# Exploring a nanobody interface with a DUF6794 protein

The starting design was a 116-residue nanobody aimed at a DUF6794 domain-containing protein from Methylococcaceae. All structures and binding outcomes here were computed rather than measured.

Target sequence: MKTQGLAPQLAGLQPPTTVSAAVEQLCLILSDADKLALAAKSEDQLVDYHLSLGLAIRNAWLYTPENQLLQDCGVRHPDDASAVIIHALWKNL

Starting nanobody, numbered sequentially rather than by an antibody scheme: EVQLVESGGGLVQAGGSLRLSCAASGSNFSTSGLGWYRQAPGKQRVVVASISSSGSTGYSNSVKGRFTISRDNAKNTVYLQMNSLKPEDTAVYYCWLVGEHFLGYWGQGTQVTVSS

This is the structural model for those sequences.
Amino acid sequence: MKTQGLAPQLAGLQPPTTVSAAVEQLCLILSDADKLALAAKSEDQLVDYHLSLGLAIRNAWLYTPENQLLQDCGVRHPDDASAVIIHALWKNL
Amino acid sequence: EVQLVESGGGLVQAGGSLRLSCAASGSNFSTSGLGWYRQAPGKQRVVVASISSSGSTGYSNSVKGRFTISRDNAKNTVYLQMNSLKPEDTAVYYCWLVGEHFLGYWGQGTQVTVSS
């Protein structure tokens, strides 16, 4: 048995090119317990996910040249883009 | 402890079928996302099929229409029905489970070999 972060599972299908597609894929992949816990956070607590969910999102989707998802997030750096995606996921939950 | 055990692999002629199974323990299976990777010799591991806790499915383009993923929450088991097999489907197949705390798990794999 092996464990790791989510990046391989996120990277395995077609990478999303929009924030809304990224949110849809996260809702499909994440466990119900993790979605419930995230939904219970206040907006100022979302930074707590930067090195867990945010790292998986960056590694799976955001470190390629001319990245369409990064462009759709409207920011220049994957660190900020993963924050945009987590915030959008949070609002959708 | 999460454990995943794949079975059902083997040798089959092109055009044939196999059904893979993956039994899970040590997790809340019914609330987890599941799927199947494969890894061909000398290649990177790629996801071929996924199924959410609600039953929504996804497939890679190379297997759409030929493979069907399903889950049986009562048996803590995920399946991959593989039809119309081709030599390029030859690989080790691993199941995966997405658990809590943003962690993924995978099994030891089962070999599928498709001869022409």
């Amino acid at each position: 048995m092996k464990t790791q972060g989510l990046a391989p599972q996120l990277a395995g299908l077609q990478p999303p090119t929009t924030v809304s597609a990224a949110v849809e894929q996260l809702c499909l992949i994440l466990s119900d317990a993790d979605k419930l816990a995230l939904a219970a956070k206040s907006e100022d607590q979302l930074v707590d996910y930067h090195l867990s969910l945010g790292l998986a999102i960056r590694n799976a989707w955001l470190y390629t040249p001319e990245n369409q998802l990064l462009q759709d997030c409207g920011v220049r750096h994957p660190d900020d883009a993963s924050a945009v995606i987590i915030h959008a996921l949070w609002k959708n939950l | 402890e999460v454990q995943l055990v794949e079975s059902g692999g083997g040798l089959v002629q092109a055009g044939g079928s196999l059904r893979l199974s993956c039994a899970a323990s040590g997790s809340n299976f019914s609330t987890s996302g599941l799927g199947w990777y494969r890894q061909a010799p000398g290649k990177q591991r790629v996801v071929v099929a996924s199924i959410s806790s609600s039953g929504s499915t996804g497939y890679s383009n190379s297997v759409k229409g030929r493979f069907t993923i399903s889950r049986d929450n009562a048996k803590n088991t995920v399946y991959l029905q593989m039809n119309s097999l081709k030599p390029e489907d030859t690989a080790v197949y691993y199941c995966w489970l997405v658990g809590e705390h943003f962690l993924g798990y995978w099994g030891q794999g089962t070999q599928v070999t498709v001869s022409s």

The nanobody's CDR3 and neighboring W106 ran alongside the target's N-terminal strand, M1 to Q4, making backbone hydrogen bonds. CDR1 and CDR2 met the target around L28 and D32, while framework residue V47 rested against the target's G12 and L13. Each mutant was built on the best design so far, called the baseline.

## L103F and G104L

In CDR3, L103 grazed the target's Q4 and L6, and G104 shared a backbone hydrogen bond with Q4. Judged against the starting design, L103F with G104L conferred improved predicted binding, and both were kept. F103 lay along the target's K2 to Q4, while L104 contacted T3 and Q9 and bonded to T3's backbone. The larger side chains probably covered the strand better, though their contributions were not separated.

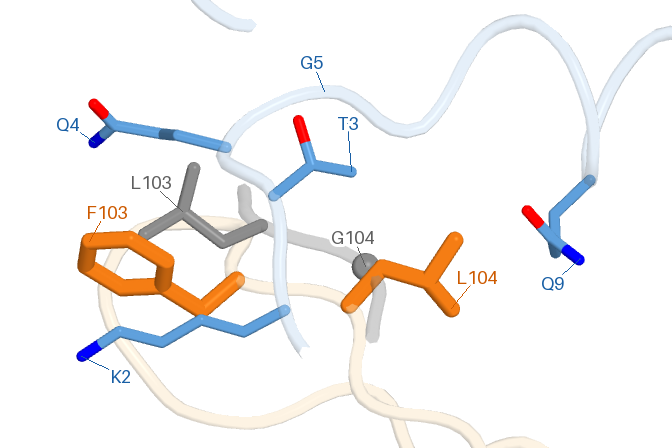
G104L and L103F beside target K2 to G5 and Q9, with old side chains gray, new ones orange and target residues blue. In every panel, a dashed line is a polar contact in that particular model; the text goes by what most predictions agree on, which may be fewer bonds.

## S53N and F102G

CDR2's S53 hydrogen-bonded to the target's D32, and CDR3's F102 nestled among the target's L6, L30, D34, Y49, S52 and L53. For the S53N and F102G mutant, predicted affinity declined sharply, and the baseline stayed. No reliable binding arrangement emerged. Emptying that largely hydrophobic pocket was a likely cause, although S53N may have contributed.

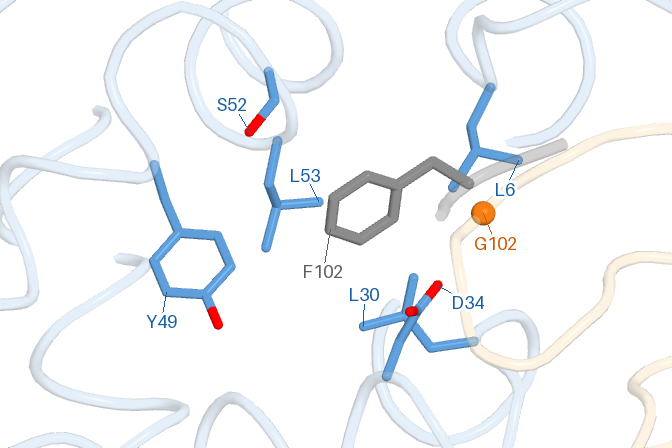
F102G overlaid on the baseline pose, with target L6, L30, D34, Y49 and L53.

## T57F and E100H

T57 in CDR2 brushed the target's L28, and E100 in CDR3 leaned on its A33. Together, T57F and E100H left predicted binding essentially unchanged and were not kept. Both new residues made the same contacts as the old, suggesting tolerant positions at the interface's edge.

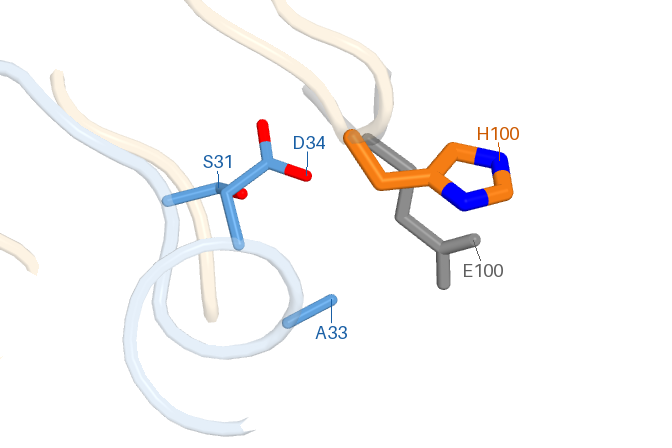
E100H near target S31, A33 and D34.

## G58Y and G99A

CDR2's G58 lay just within reach of the target's L13 and L28, while CDR3's G99 made a backbone hydrogen bond to its S31. Against the baseline, G58Y with G99A improved predicted binding, and both were carried forward. Y58 settled against the target's L13 and Q25, A99 lost the S31 bond, and the nanobody's E1 gained a salt bridge to target K2. The tyrosine plausibly filled space that glycine had left empty, but neither substitution was tested alone.

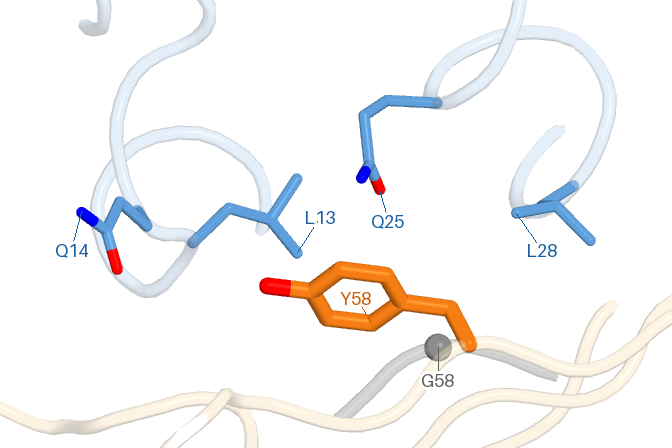
G58Y among target L13, Q14, Q25 and L28.

## S54G

S54 in CDR2 had no consistent contact with the target. For S54G, predicted affinity held roughly steady, and the baseline was retained. Glycine made no lasting contact either, so the serine side chain apparently contributed little.

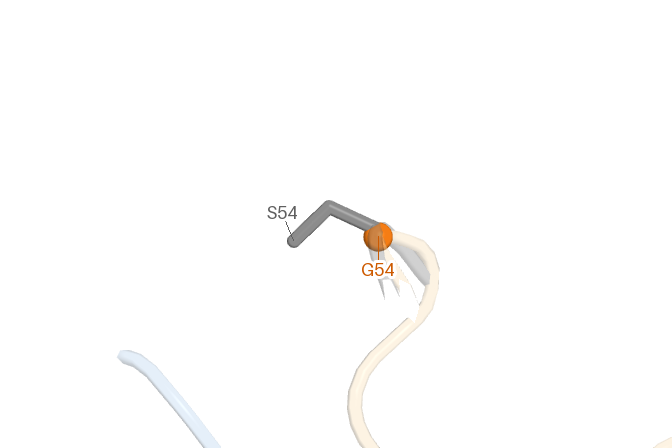
S54G, with no target residue near enough to draw.

## Y58D and L104D

The nanobody's Y58 rested on target L13 and Q25, and its L104 on T3 and Q9. Combining Y58D and L104D greatly weakened predicted binding, so the pair was dropped. The mutant could not be placed dependably on the target. Aspartate is short and costly to shield from water, which may have made it a poor replacement at either site.

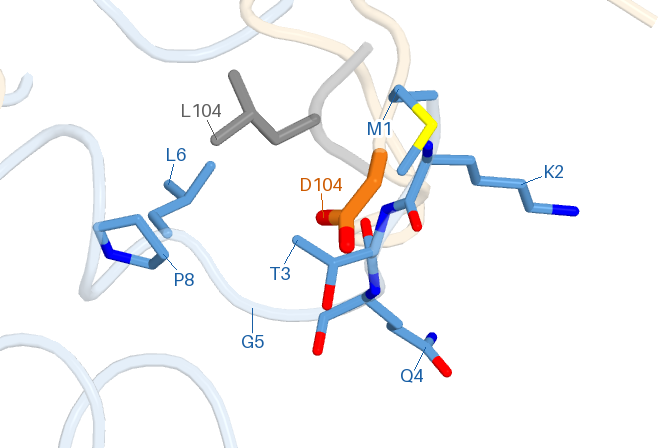
L104D overlaid on the baseline pose, beside target M1 to L6 and P8.

## F102Y

The nanobody's F102 filled the pocket around target L6, L30, Y49 and L53, with backbone hydrogen bonds to G5 and D34. Relative to the baseline, F102Y conferred greatly diminished predicted binding and was set aside. No convincing complex formed. Since only a hydroxyl had been added, the pocket probably lacked the room or the polar partner for it.

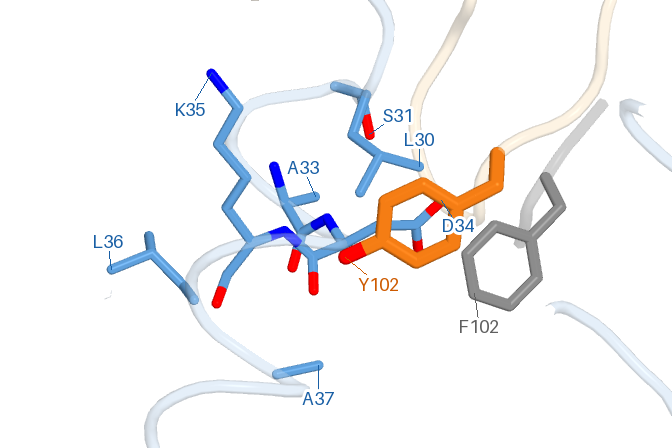
F102Y overlaid on the baseline pose, near target L30, S31 and A33 to A37.

## F103A

CDR3's F103 covered the target's K2, T3 and Q4. For F103A, predicted affinity fell steeply, and phenylalanine stayed. Alanine made no sustained contact, the nanobody shifted, and its T31 lost hold of target D32. This single substitution suggested that the ring helped position the whole binder.

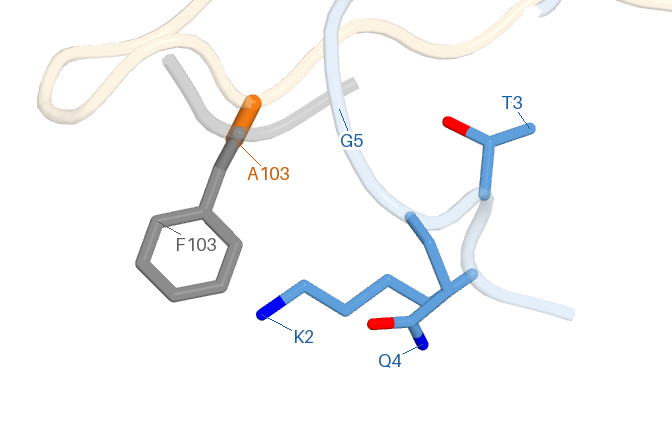
F103A beside target K2 to G5.

## G33F and F103I

G33 in CDR1 skimmed the target's L28 to S31, while F103 lay on the N-terminal strand. G33F with F103I severely weakened predicted binding, and neither was kept. No trustworthy pose was found. A ring may have crowded the narrow space at position 33, and branched isoleucine may have replaced F103's flat face poorly.

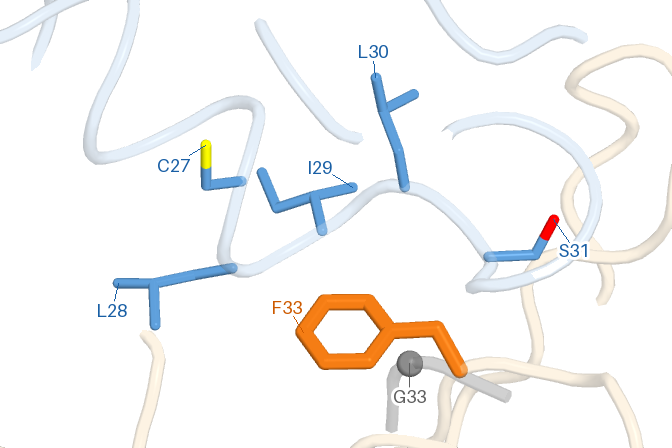
G33F next to target C27 to S31.

## V98T and A99V

In CDR3, V98 contacted the target's L6, I29 and L30, and A99 lightly touched S31 and D34. Compared with the baseline, V98T with A99V diminished predicted binding and was discarded. T98 hydrogen-bonded to the backbone of target I29 but lost L6 and L30, while V99's backbone bonded to S31. The new bonds apparently did not repay the lost hydrophobic contact and other changes, including loss of the nanobody's E1 salt bridge.

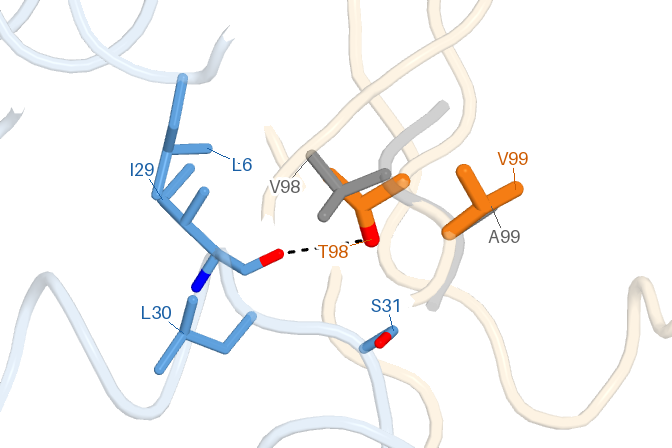
V98T and A99V with target L6, I29, L30 and S31.

## T31R and W96N

CDR1's T31 touched the target's D32 and bonded to its backbone, and CDR3's W96 lay against Q9 and I29. For the T31R and W96N mutant, predicted affinity dropped heavily, leaving the baseline in place. Its position on the target was unresolved. Removing tryptophan's broad surface could explain this, as could fitting in a long arginine.

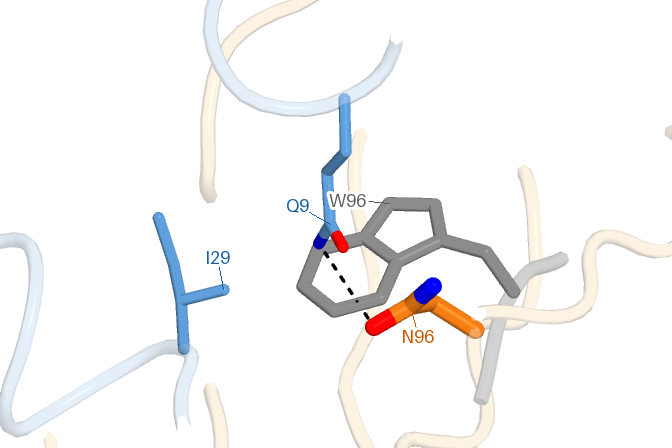
W96N near target Q9 and I29.

## V98Y and F102V

The nanobody's V98 and F102 both touched the target's L6 and L30. V98Y with F102V markedly weakened predicted binding and was not adopted. No credible docking resulted. Tyrosine may have overfilled one site while valine underfilled the other, so an aromatic ring could not simply be moved along the loop.

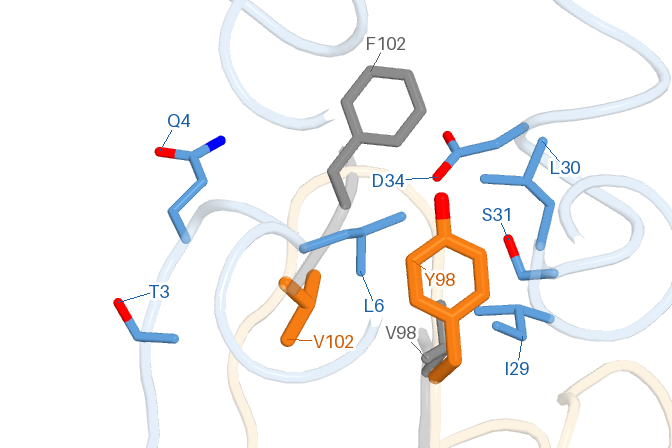
F102V and V98Y overlaid on the baseline pose, with target L6, I29, L30 and D34.

## F103L and Y105Q

In CDR3, F103 spanned the target's K2 to Q4, and Y105 rested on K2. Judged against the baseline, F103L with Y105Q conferred much poorer predicted binding, so both rings stayed. Each replacement contacted only T3, and the nanobody's E1 lost its salt bridge to K2. Reduced coverage of the strand was a likely reason, consistent with F103A.

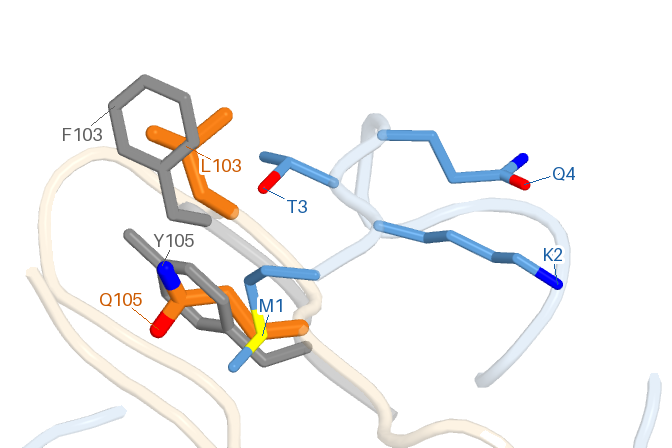
F103L and Y105Q along target M1 to Q4.

## S50A

S50 in CDR2 made only glancing contact with the target's L28. For S50A, predicted affinity improved, and this mutant became the baseline. A50 fitted against L28, and the nanobody's Y58 traded its contact with Q25 for one with L28. Removing the hydroxyl probably let a nonpolar patch close around that leucine.

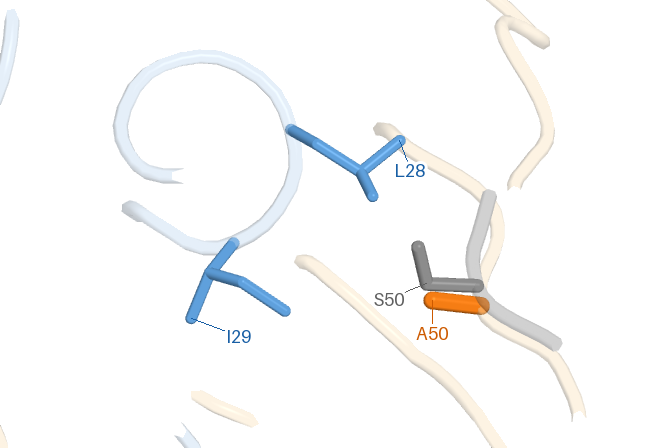
S50A beside target L28 and I29.

## S56G and Y58W

In CDR2, S56 grazed the target's L28, while Y58 contacted L13 and L28 and hydrogen-bonded to Q14's backbone. S56G with Y58W weakened predicted binding substantially and was dropped. G56 still grazed L28, and W58 kept both leucines but lost the Q14 bond. The nanobody's V98 also lost target L30. These losses may have mattered, but they did not fully explain so large a decline.

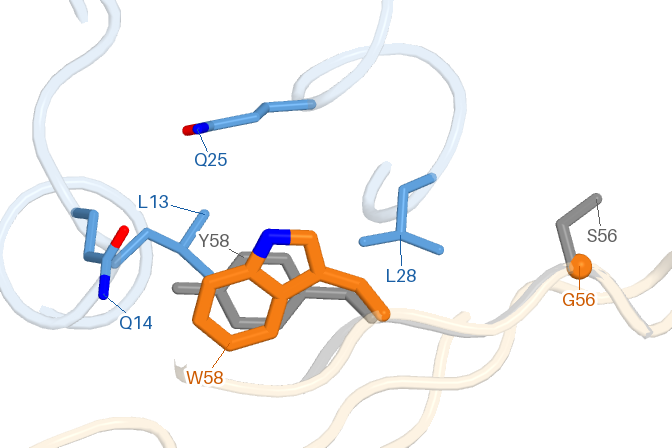
Y58W and S56G with target L13, Q14, Q25 and L28.

## Y58I and L104Y

The nanobody's Y58 bridged target L13, Q14 and L28, and its L104 lay against T3 and Q9. Against the baseline, Y58I with L104Y conferred far weaker predicted binding and was not kept. I58 retained the leucines without the Q14 bond, Y104 added contact with G5, and the nanobody's E1 and V47 lost bonds to target K2 and G12. The missing hydroxyl at 58 or the extra bulk at 104 could have been responsible.

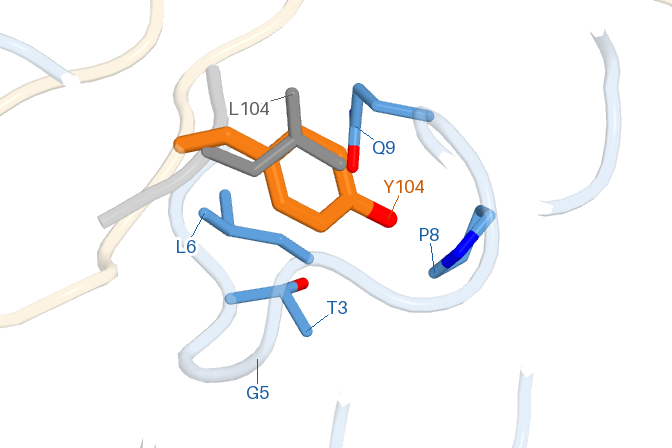
L104Y among target T3, G5, L6, P8 and Q9.

## What this target wants from a binder

The best design carried S50A, G58Y, G99A, L103F and G104L. It had a confidently modelled interface and far better predicted binding than the start.

Final nanobody: EVQLVESGGGLVQAGGSLRLSCAASGSNFSTSGLGWYRQAPGKQRVVVAAISSSGSTYYSNSVKGRFTISRDNAKNTVYLQMNSLKPEDTAVYYCWLVAEHFFLYWGQGTQVTVSS

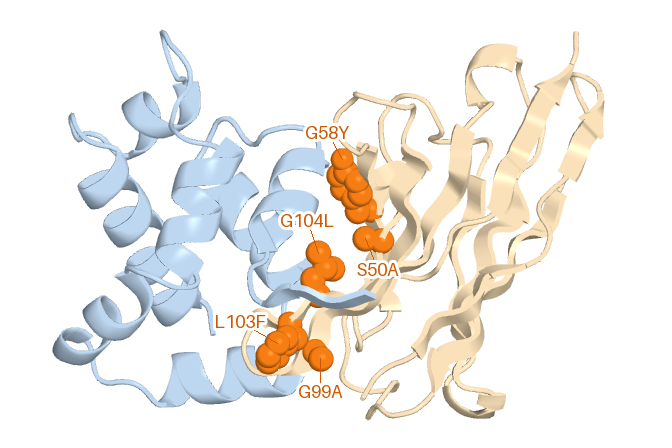
The final complex, with the target pale blue, the nanobody pale orange and changed side chains as orange spheres.

The predictions favored a CDR3 with phenylalanine at 102, filling the pocket of target L6, L30, Y49 and L53, and another at 103, covering the N-terminal strand. Single substitutions supported both. They also favored small, nonpolar alanine at binder position 50, against target L28.

Evidence from paired substitutions pointed to tyrosine at binder position 58, combining leucine contacts with a hydrogen bond to target Q14. It also supported keeping W96, V98, L104 and Y105 as hydrophobic cover around the backbone pairing with the target's strand. Binder positions 54, 57 and 100 tolerated the changes tried.

The predictions argued against adding a hydroxyl at binder position 102 or trimming 103 to alanine. Less certainly, they disfavored bulk at 33 and 98, aspartate at 58 or 104, and trading hydrophobic contact for extra hydrogen bonds.